# Nanobody changes against a polymerase beta nucleotidyltransferase domain-containing protein

The target is a polymerase beta nucleotidyltransferase domain-containing protein.

Target sequence: MELEKLPKSIQDELNIAKEIILTAGAKEIYIFGSIARGDYSDNSDIDLAIIGLEKSKFFHVYGELLEKLRHDIDVIGLDYDNEFSTELKKSGTLIRVA

Starting nanobody, numbered sequentially rather than by an antibody scheme: QVQLQESGGGLVQAGGSLKLSCTASGLTGTILHMGWFRQIARKKREFVASIFNEDGEPNYLDSVKGRFIISRDDAKNTLYLQMNSLKPEDTAVYYCAAYVKLRDGDTYILKWYWGQGTQVTVSS

Predicted structure:
Amino acid sequence: MELEKLPKSIQDELNIAKEIILTAGAKEIYIFGSIARGDYSDNSDIDLAIIGLEKSKFFHVYGELLEKLRHDIDVIGLDYDNEFSTELKKSGTLIRVA
Amino acid sequence: QVQLQESGGGLVQAGGSLKLSCTASGLTGTILHMGWFRQIARKKREFVASIFNEDGEPNYLDSVKGRFIISRDDAKNTLYLQMNSLKPEDTAVYYCAAYVKLRDGDTYILKWYWGQGTQVTVSS
């Protein structure tokens, strides 16, 4: 999927999310769910997966996303279970955005 | 399924204290984090405080540091938020949240759970 083909509203939200998450010290950011599958609308949920964020910051980062973003947000950490993260990456449902 | 039940909200005068409780039940997995969020009227939820369960490390919103104390009683699966020196701007619905690792066959999934919320009202 080419990220530049997403609706501008979603692209703007992803840019805000990337800034928040990377500023907090995360190493990698992915999208998954309906947007990653190409099954989206302007109001679709934004599903994010994060690698490399310190565990103590996880709730704070999620809170910032909930506060700053207009779309409904779901966030998962891929550092908590290597088997889960490997299976998700292997299924091709993750698209790296940072 | 994991269920979170908050209690301890109410009406209090500015400068007063309240202690919130959140009890987790129906545990079929491992709680990785627990914490508190709040929703001020007509605003989105904001982070208040959390504990990473593995090491007990707390984290706080800057505006509540030194006034709020998060703690956990592992034997009761209960999270607490001691709120001191309350201000009118602390008025909100307070939500308990947990990030849980659940078994799903031979693998695990990661899921957020939310309580129903408890109202805290701080009058001037």

All structures and outcomes here come from computational prediction, and none has been confirmed by experiment.

## CDR1 and CDR2

The first design is L32W/D106N. Binder Leu32 in CDR1 rests against target Tyr80, while Asp106 in CDR3 only grazes target Glu83. The pair is disfavored by the calculation. Trp32 reaches target Lys55 as well as Tyr80, but neighboring binder His33 loses its packing against target Phe58 and Tyr80, so the large indole may be crowding it.

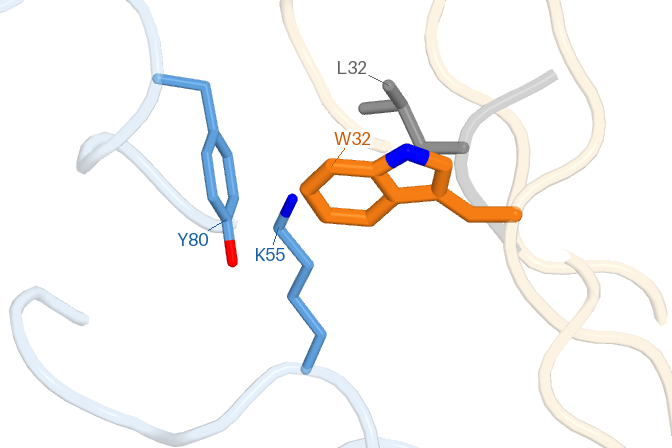
L32W beside target Lys55 and Tyr80, with the old side chain in gray, the new one in orange and target residues in blue. Only one of the repeated predictions is pictured each time, with dashes for its possible hydrogen bonds; the text counts only contacts that most of the models share.

E57S/N59F changes CDR2, where Glu57 scarcely meets target Ser56 and Asn59 hydrogen-bonds to that serine's backbone. Predicted binding is improved, and this becomes the parent. Ser57 stays peripheral, while binder Phe59 lies against target Ser56, Lys57 and His60. Either the broader packing or the removal of a negative charge could be responsible.

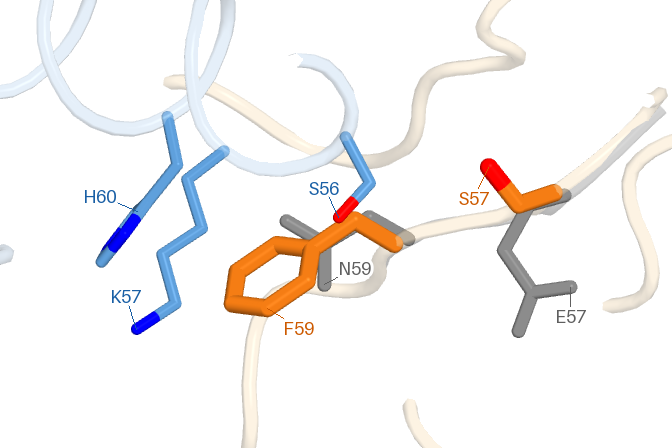
N59F and E57S with target Ser56, Lys57 and His60.

## CDR3 and the target's aromatic patch

Y99H replaces a CDR3 tyrosine that contacts target Phe58, Phe59 and Tyr80 and hydrogen-bonds to the backbone of target Gly77. The change is predicted to be harmful. Of those partners His99 keeps only Phe58, although binder Phe52 and Leu110 pick up target Tyr80 and Ile76, respectively. In this parent, the shorter ring apparently cannot span the site.

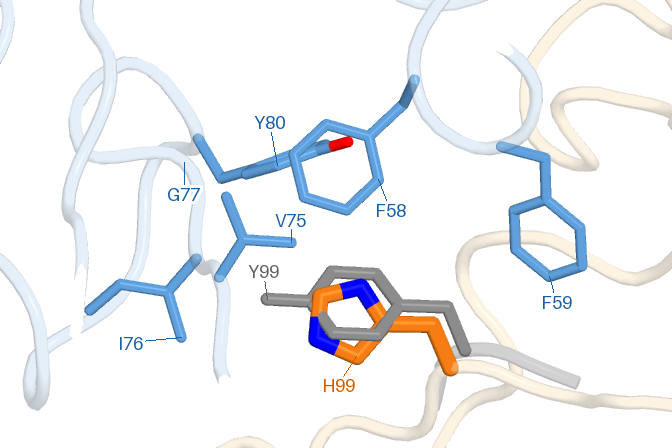
Y99H among target Phe58, Phe59, Gly77 and Tyr80.

Next is F52N/A98D/L110Y. Binder Phe52 leans on target Lys55, Ala98 hardly reaches target Phe59, and Leu110 sits against target Tyr80 and Asn82. Predicted binding is reduced. Tyr110 contacts target Tyr80, Asp81 and Phe84 and hydrogen-bonds to Asp81, but Asn52 all but loses target Lys55. That loss, or a carboxylate close to a hydrophobic patch, may outweigh the new bond.

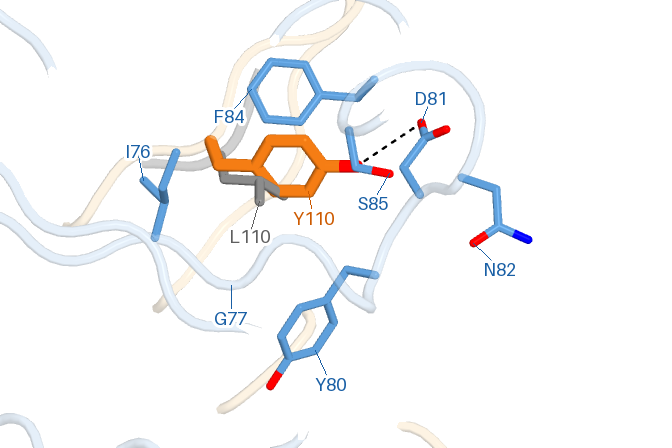
L110Y with target Tyr80, Asp81, Asn82 and Phe84.

Y99H/I109E/W112N combines the same replacement of Tyr99 with two other CDR3 changes. Ile109 only brushes target Phe84, whereas Trp112 covers target Phe58, Phe59 and Tyr62 and hydrogen-bonds to the Val75 backbone. The calculation favors this design, and all three changes carry forward.

Asn112 keeps target Tyr62 and the Val75 bond and adds a hydrogen bond to target Asp74. His99 now contacts target Phe58, Phe59, Ile76 and Tyr80, while Glu109 has no stable partner. Binder Ala97 and Leu110 also settle against target Phe59 and Ile76, respectively. An amide suits the polar groups along a strand, and removing the indole may let the loop sit closer. That would explain why His99 fits differently here, although no single change can be credited.

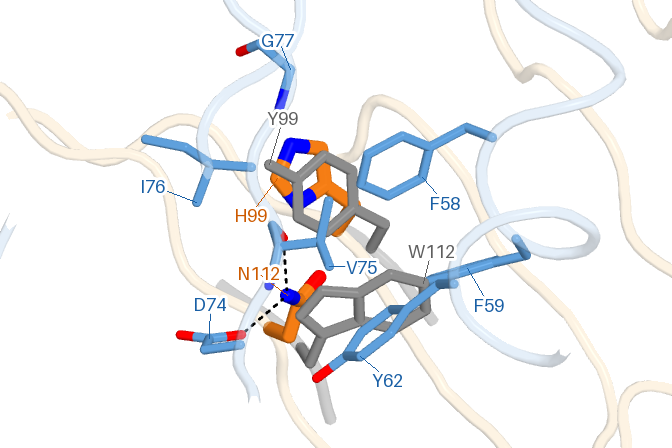
Y99H and W112N with target Phe58, Phe59, Tyr62 and the strand from Asp74 to Gly77.

H33N alters a CDR1 histidine that touches target Lys55, Phe58, Phe59 and Tyr80 and hydrogen-bonds to Tyr80. It is predicted to be helpful and joins the parent. Asn33 preserves all of this and adds a hydrogen bond to the backbone of target Lys55. Elsewhere, binder Glu46 no longer sits close to the like-charged target Glu67. A slimmer side chain probably fits among the target's rings more easily than an imidazole does.

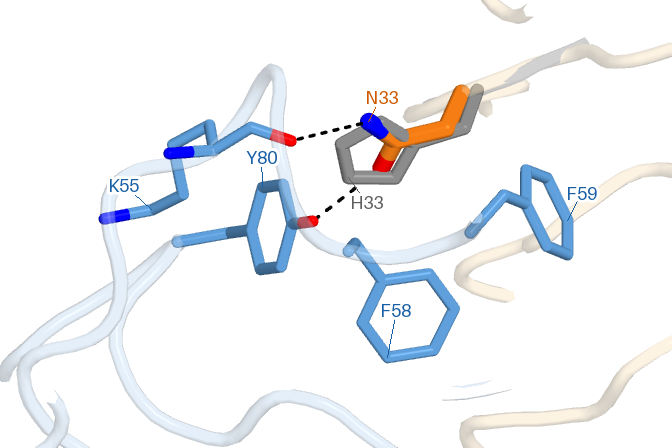
H33N with target Lys55, Phe58, Phe59 and Tyr80.

N112H swaps out the asparagine that lies on target Tyr62 and bonds to Asp74 and the Val75 backbone. Predicted binding is sharply reduced. His112 retains Tyr62 but neither bond, the nanobody shifts, and CDR1 loses contacts with target Lys55, Phe58 and Tyr80. Polarity alone seems insufficient here, perhaps because the ring cannot reproduce the amide's bonding geometry.

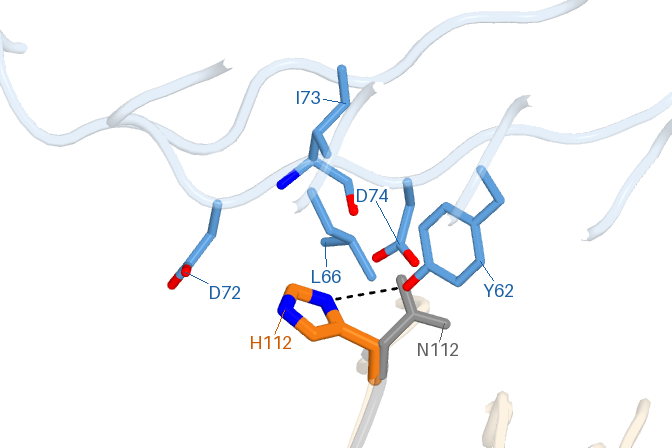
N112H near target Tyr62, Leu66 and Asp74, with the old binder laid onto the new pose.

## The surface around target Lys55 to His60

In F52Y/F59N/Y108W, the outgoing Phe52 touches target Lys55, Ser56 and Tyr80, binder Phe59 touches target Lys57 and His60, and Tyr108 touches target Phe84. Predicted binding is essentially unchanged, so the parent stays. Both new aromatics keep their predecessors' partners. Asn59 gives up target Lys57 but hydrogen-bonds to His60, which may be an even trade.

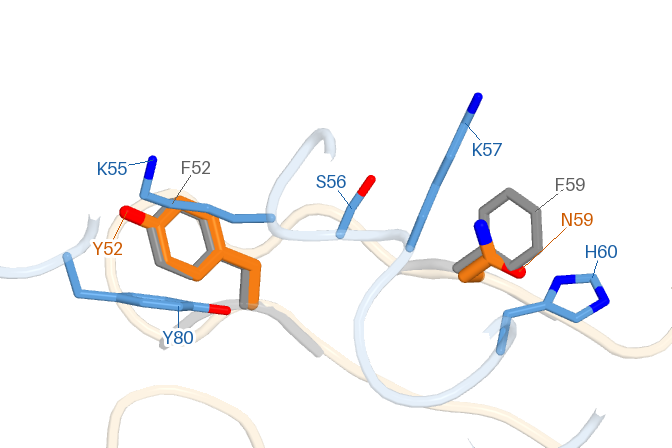
F52Y and F59N with target Lys55, Ser56, Lys57, His60 and Tyr80.

L32I/N33P/L110I replaces Leu32 on target Tyr80, Asn33 with its bonds to target Lys55 and Tyr80, and Leu110 on target Ile76, Leu78 and Phe84. The calculation disfavors it. The isoleucines keep the leucines' partners, and Ile32 adds target Lys55, but Pro33 holds only target Phe58 and Phe59. Proline cannot donate a hydrogen bond and restricts the backbone, which plausibly accounts for part of the loss.

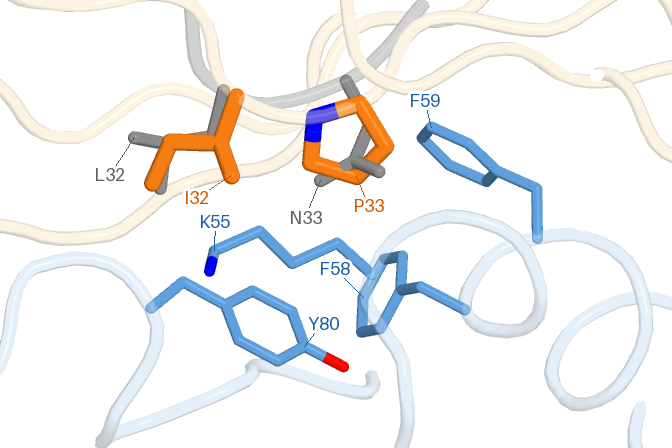
N33P and L32I beside target Lys55, Phe58, Phe59 and Tyr80.

N33H/A97F/Y108F changes that same Asn33, along with Ala97 against target Phe59 and Tyr108 against target Phe84. This is predicted to be very harmful. The binder moves, leaving His33 and Phe97 touching only target Phe59, while Phe108 meets target Phe84 and Glu87. Framework Lys44 loses its bond to the backbone of target Leu69. Histidine is already the less favored choice at 33, and a phenyl ring at 97 may push the surfaces out of register.

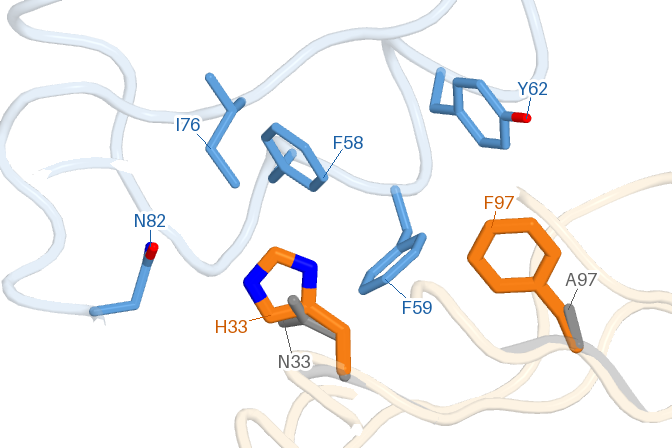
N33H and A97F with target Phe58, Phe59 and Tyr62, the old binder superposed on the new pose.

Now consider S50G/F52V/A97W. Binder Ser50 bonds to the backbone of target Ser56 and, like Ala97, contacts target Phe59, while Phe52 spans target Lys55, Ser56 and Tyr80. The design is strongly disfavored by the calculation. In a shifted pose, Trp97 meets target Phe59 and Tyr62, Val52 moves onto target Phe59, and Gly50 makes almost no contact. Bulk at 97 is again a suspect, though the trimmed CDR2 side chains could matter as much.

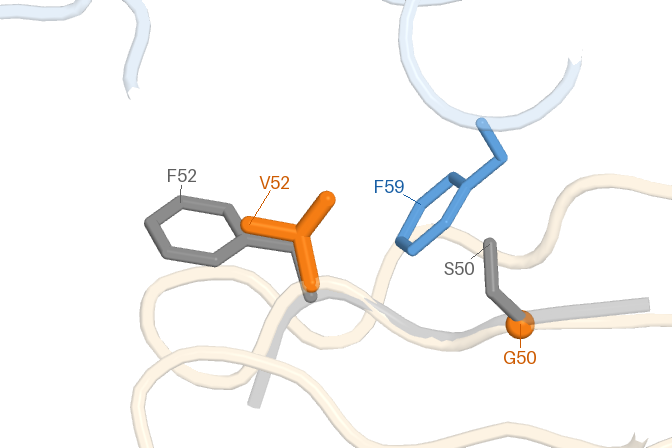
F52V and S50G near target Phe59, with the old binder laid onto the new pose.

F59Y adds a hydroxyl to the binder ring lying against target Lys57 and His60. It is predicted to be harmless but brings no gain, and is not kept. Tyr59 retains both partners and also reaches target Ser56, suggesting a site with room to spare.

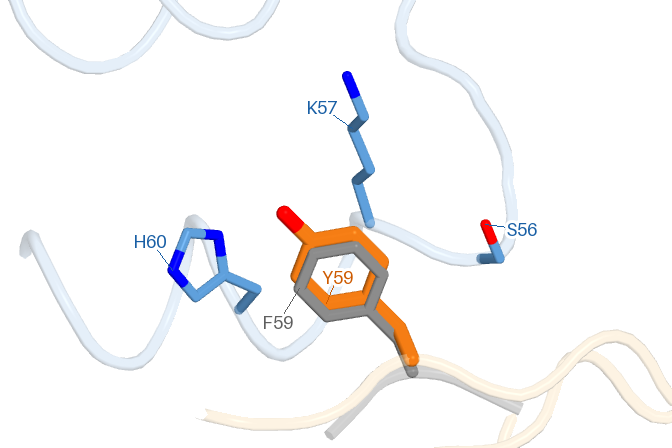
F59Y with target Ser56, Lys57 and His60.

## The target strand and the neighboring helix

N112R puts a positive charge in place of the asparagine that contacts target Tyr62 and bonds to Asp74 and the Val75 backbone. Predicted binding is greatly reduced. Arg112 forms a salt bridge with target Asp74 and hydrogen-bonds to Tyr62 and the Ile73 backbone, but the Val75 bond is gone. Binder Asn33 also loses target Phe58 and its bond to Tyr80, and His99 loses target Ile76. The long side chain seems to make its attractive local contacts at the expense of the wider fit.

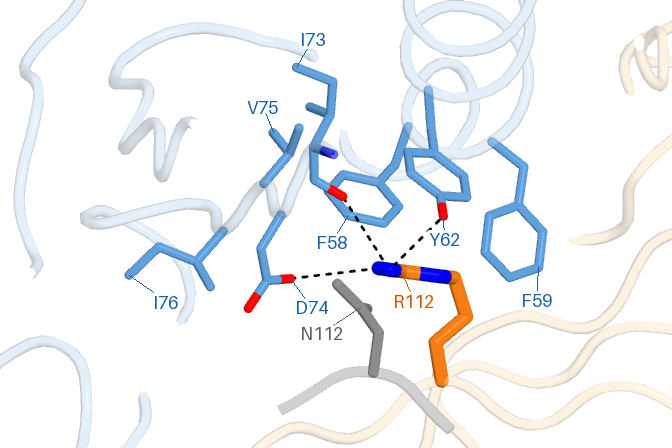
N112R with target Tyr62, Ile73, Asp74 and Val75.

N33M/M34N/F59T replaces Asn33, bonded to target Lys55 and Tyr80; Met34, which scarcely reaches target Phe59; and binder Phe59, on target Lys57 and His60. The calculation shows no real preference, and the parent is retained. Met33 keeps the asparagine's packing partners without its hydrogen bonds, Asn34 remains marginal, and Thr59 bonds to the backbone of target Ser56. A new salt bridge from binder Asp55 to target Lys55 may compensate, so the bonds at 33 appear replaceable.

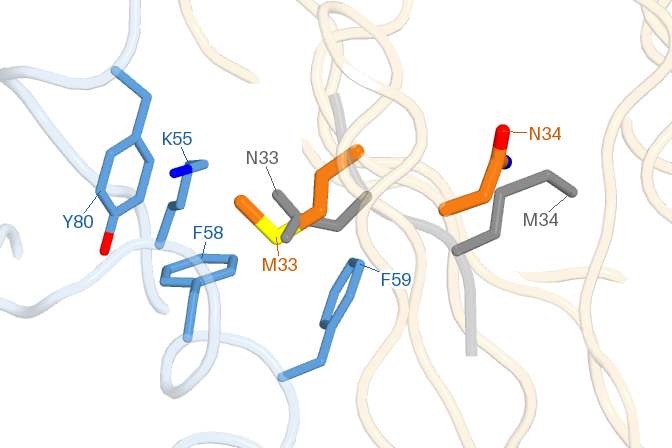
N33M and M34N with target Lys55, Phe58, Phe59 and Tyr80.

N33D/S50P/Y108Q changes Asn33 and Ser50, which bond to the target backbone at Lys55 and Ser56, together with Tyr108 on target Phe84. The combination is predicted to be severely harmful. The nanobody cannot be placed reliably, so there are no contacts to explain the result. Burying a charge among aromatics or forcing proline into a strand could each be costly.

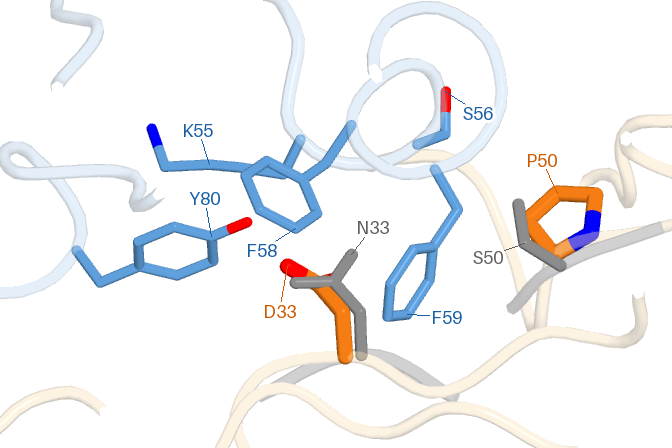
N33D and S50P near target Lys55, Ser56, Phe59 and Tyr80, with the variant laid onto the parent's pose.

F52Y/F59N revisits two CDR2 changes while leaving Tyr108 alone. Binder Phe52 contacts target Lys55, Ser56 and Tyr80, and binder Phe59 contacts target Lys57 and His60. Predicted binding stays about level, and the pair is not adopted. Tyr52 keeps the same partners, and Asn59 again bonds to target His60. Because asparagine is the starting residue, an aromatic at 59 looks optional in this background.

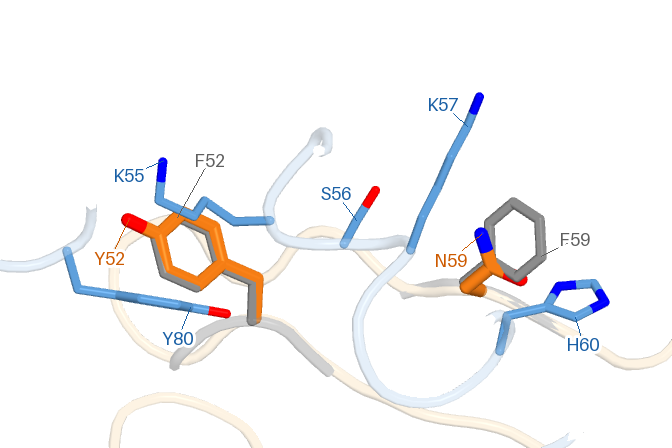
F52Y and F59N beside target Lys55, Ser56, Lys57, His60 and Tyr80.

M34W/A98G changes two binder residues that only skim target Phe59. It is predicted to be harmless, with no gain to displace the parent. Trp34 and Gly98 are just as marginal, probably because these positions face away from the target.

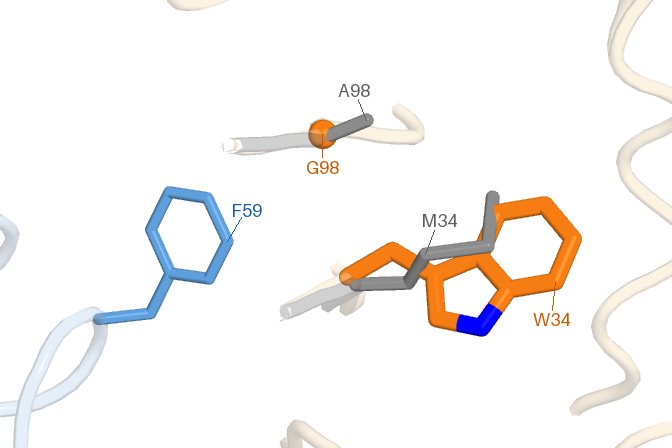
M34W and A98G with target Phe59.

N112L substitutes a similarly sized nonpolar side chain for the amide on target Tyr62, Asp74 and Val75. The calculation strongly disfavors it. Leu112 lies against target Phe59 and Tyr62 with no bonds to the strand. The binder shifts, and CDR1 loses contacts with target Phe58 and Tyr80. Like histidine and arginine, leucine fails to bond to the backbone of target Val75, which suggests that this bond helps position the whole nanobody.

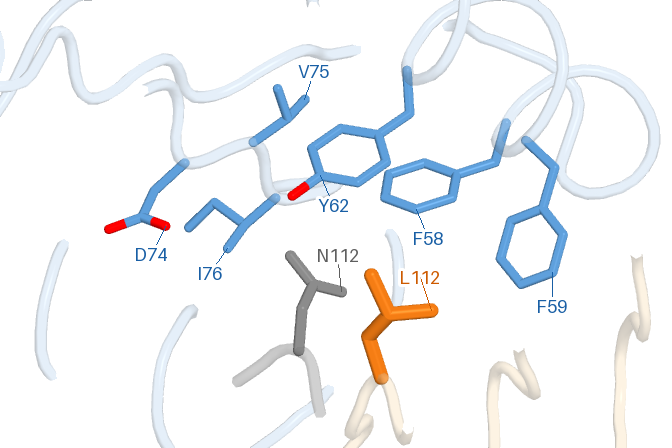
N112L with target Phe59, Tyr62, Asp74 and Val75.

## CDR1 at target Tyr80

L32I moves the branch point of the binder side chain resting on target Tyr80. Predicted binding is reduced. Ile32 still touches that tyrosine, so the contacts do not explain the loss, though branching nearer the backbone may suit the loop less well.

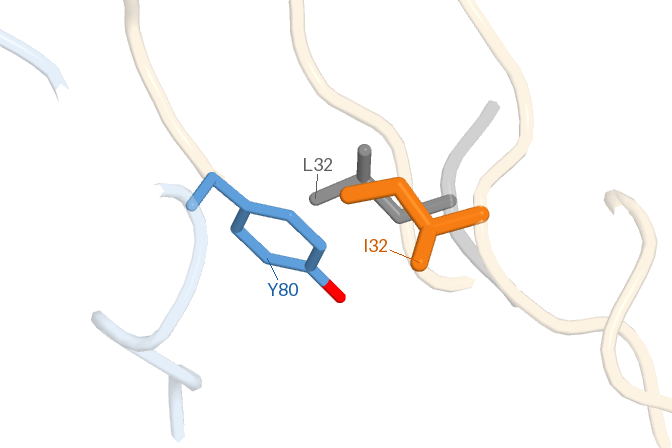
L32I beside target Tyr80.

## What this target wants from a binder

The best design carries H33N/E57S/N59F/Y99H/I109E/W112N. Its predicted binding is greatly improved over the start, and its interface is modelled with confidence.

Final sequence: QVQLQESGGGLVQAGGSLKLSCTASGLTGTILNMGWFRQIARKKREFVASIFNEDGSPFYLDSVKGRFIISRDDAKNTLYLQMNSLKPEDTAVYYCAAHVKLRDGDTYELKNYWGQGTQVTVSS

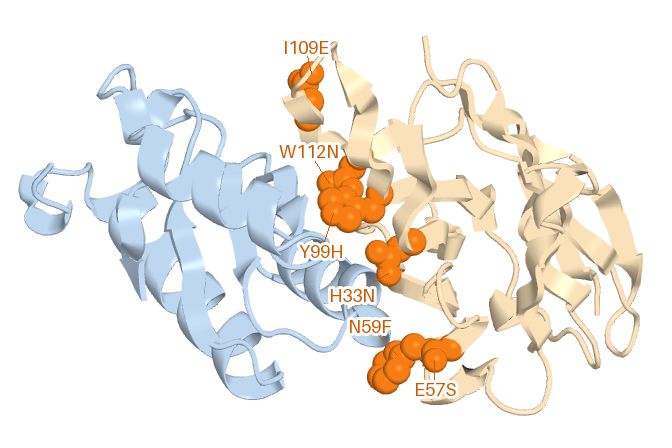
The whole final complex, with the target in pale blue, the binder in pale orange and side chains that differ from the start as orange spheres.

The predictions favor covering the target's aromatic patch of Phe58, Phe59, Tyr62 and Tyr80 with compact side chains that also hydrogen-bond to nearby backbone. The clearest preference is for binder Asn112, bonded to target Asp74 and Val75. His99 packs into the patch and bonds to the backbone of target Gly77, but is favored only in the company of I109E/W112N. At binder position 33, asparagine is preferred to histidine, and methionine is tolerated in one combination.

Around that center, the favored design keeps hydrophobic contacts: Leu32 and Phe52 on target Tyr80, Tyr108 and Leu110 on target Phe84, and framework Phe37, Phe47 and Trp114 along the target helix. Binder Lys101 adds a salt bridge to target Asp81. Binder position 59 accepts aromatic or small polar residues, and tyrosine at 52 and tryptophan at 108 are tolerated in the combinations tried.

The predictions argue against histidine, arginine or leucine at binder position 112, and against isoleucine at 32. On the less direct evidence of combined changes, they also discourage large rings at 32 or 97, proline or aspartate at 33, glycine or proline at 50, and smaller side chains at 52.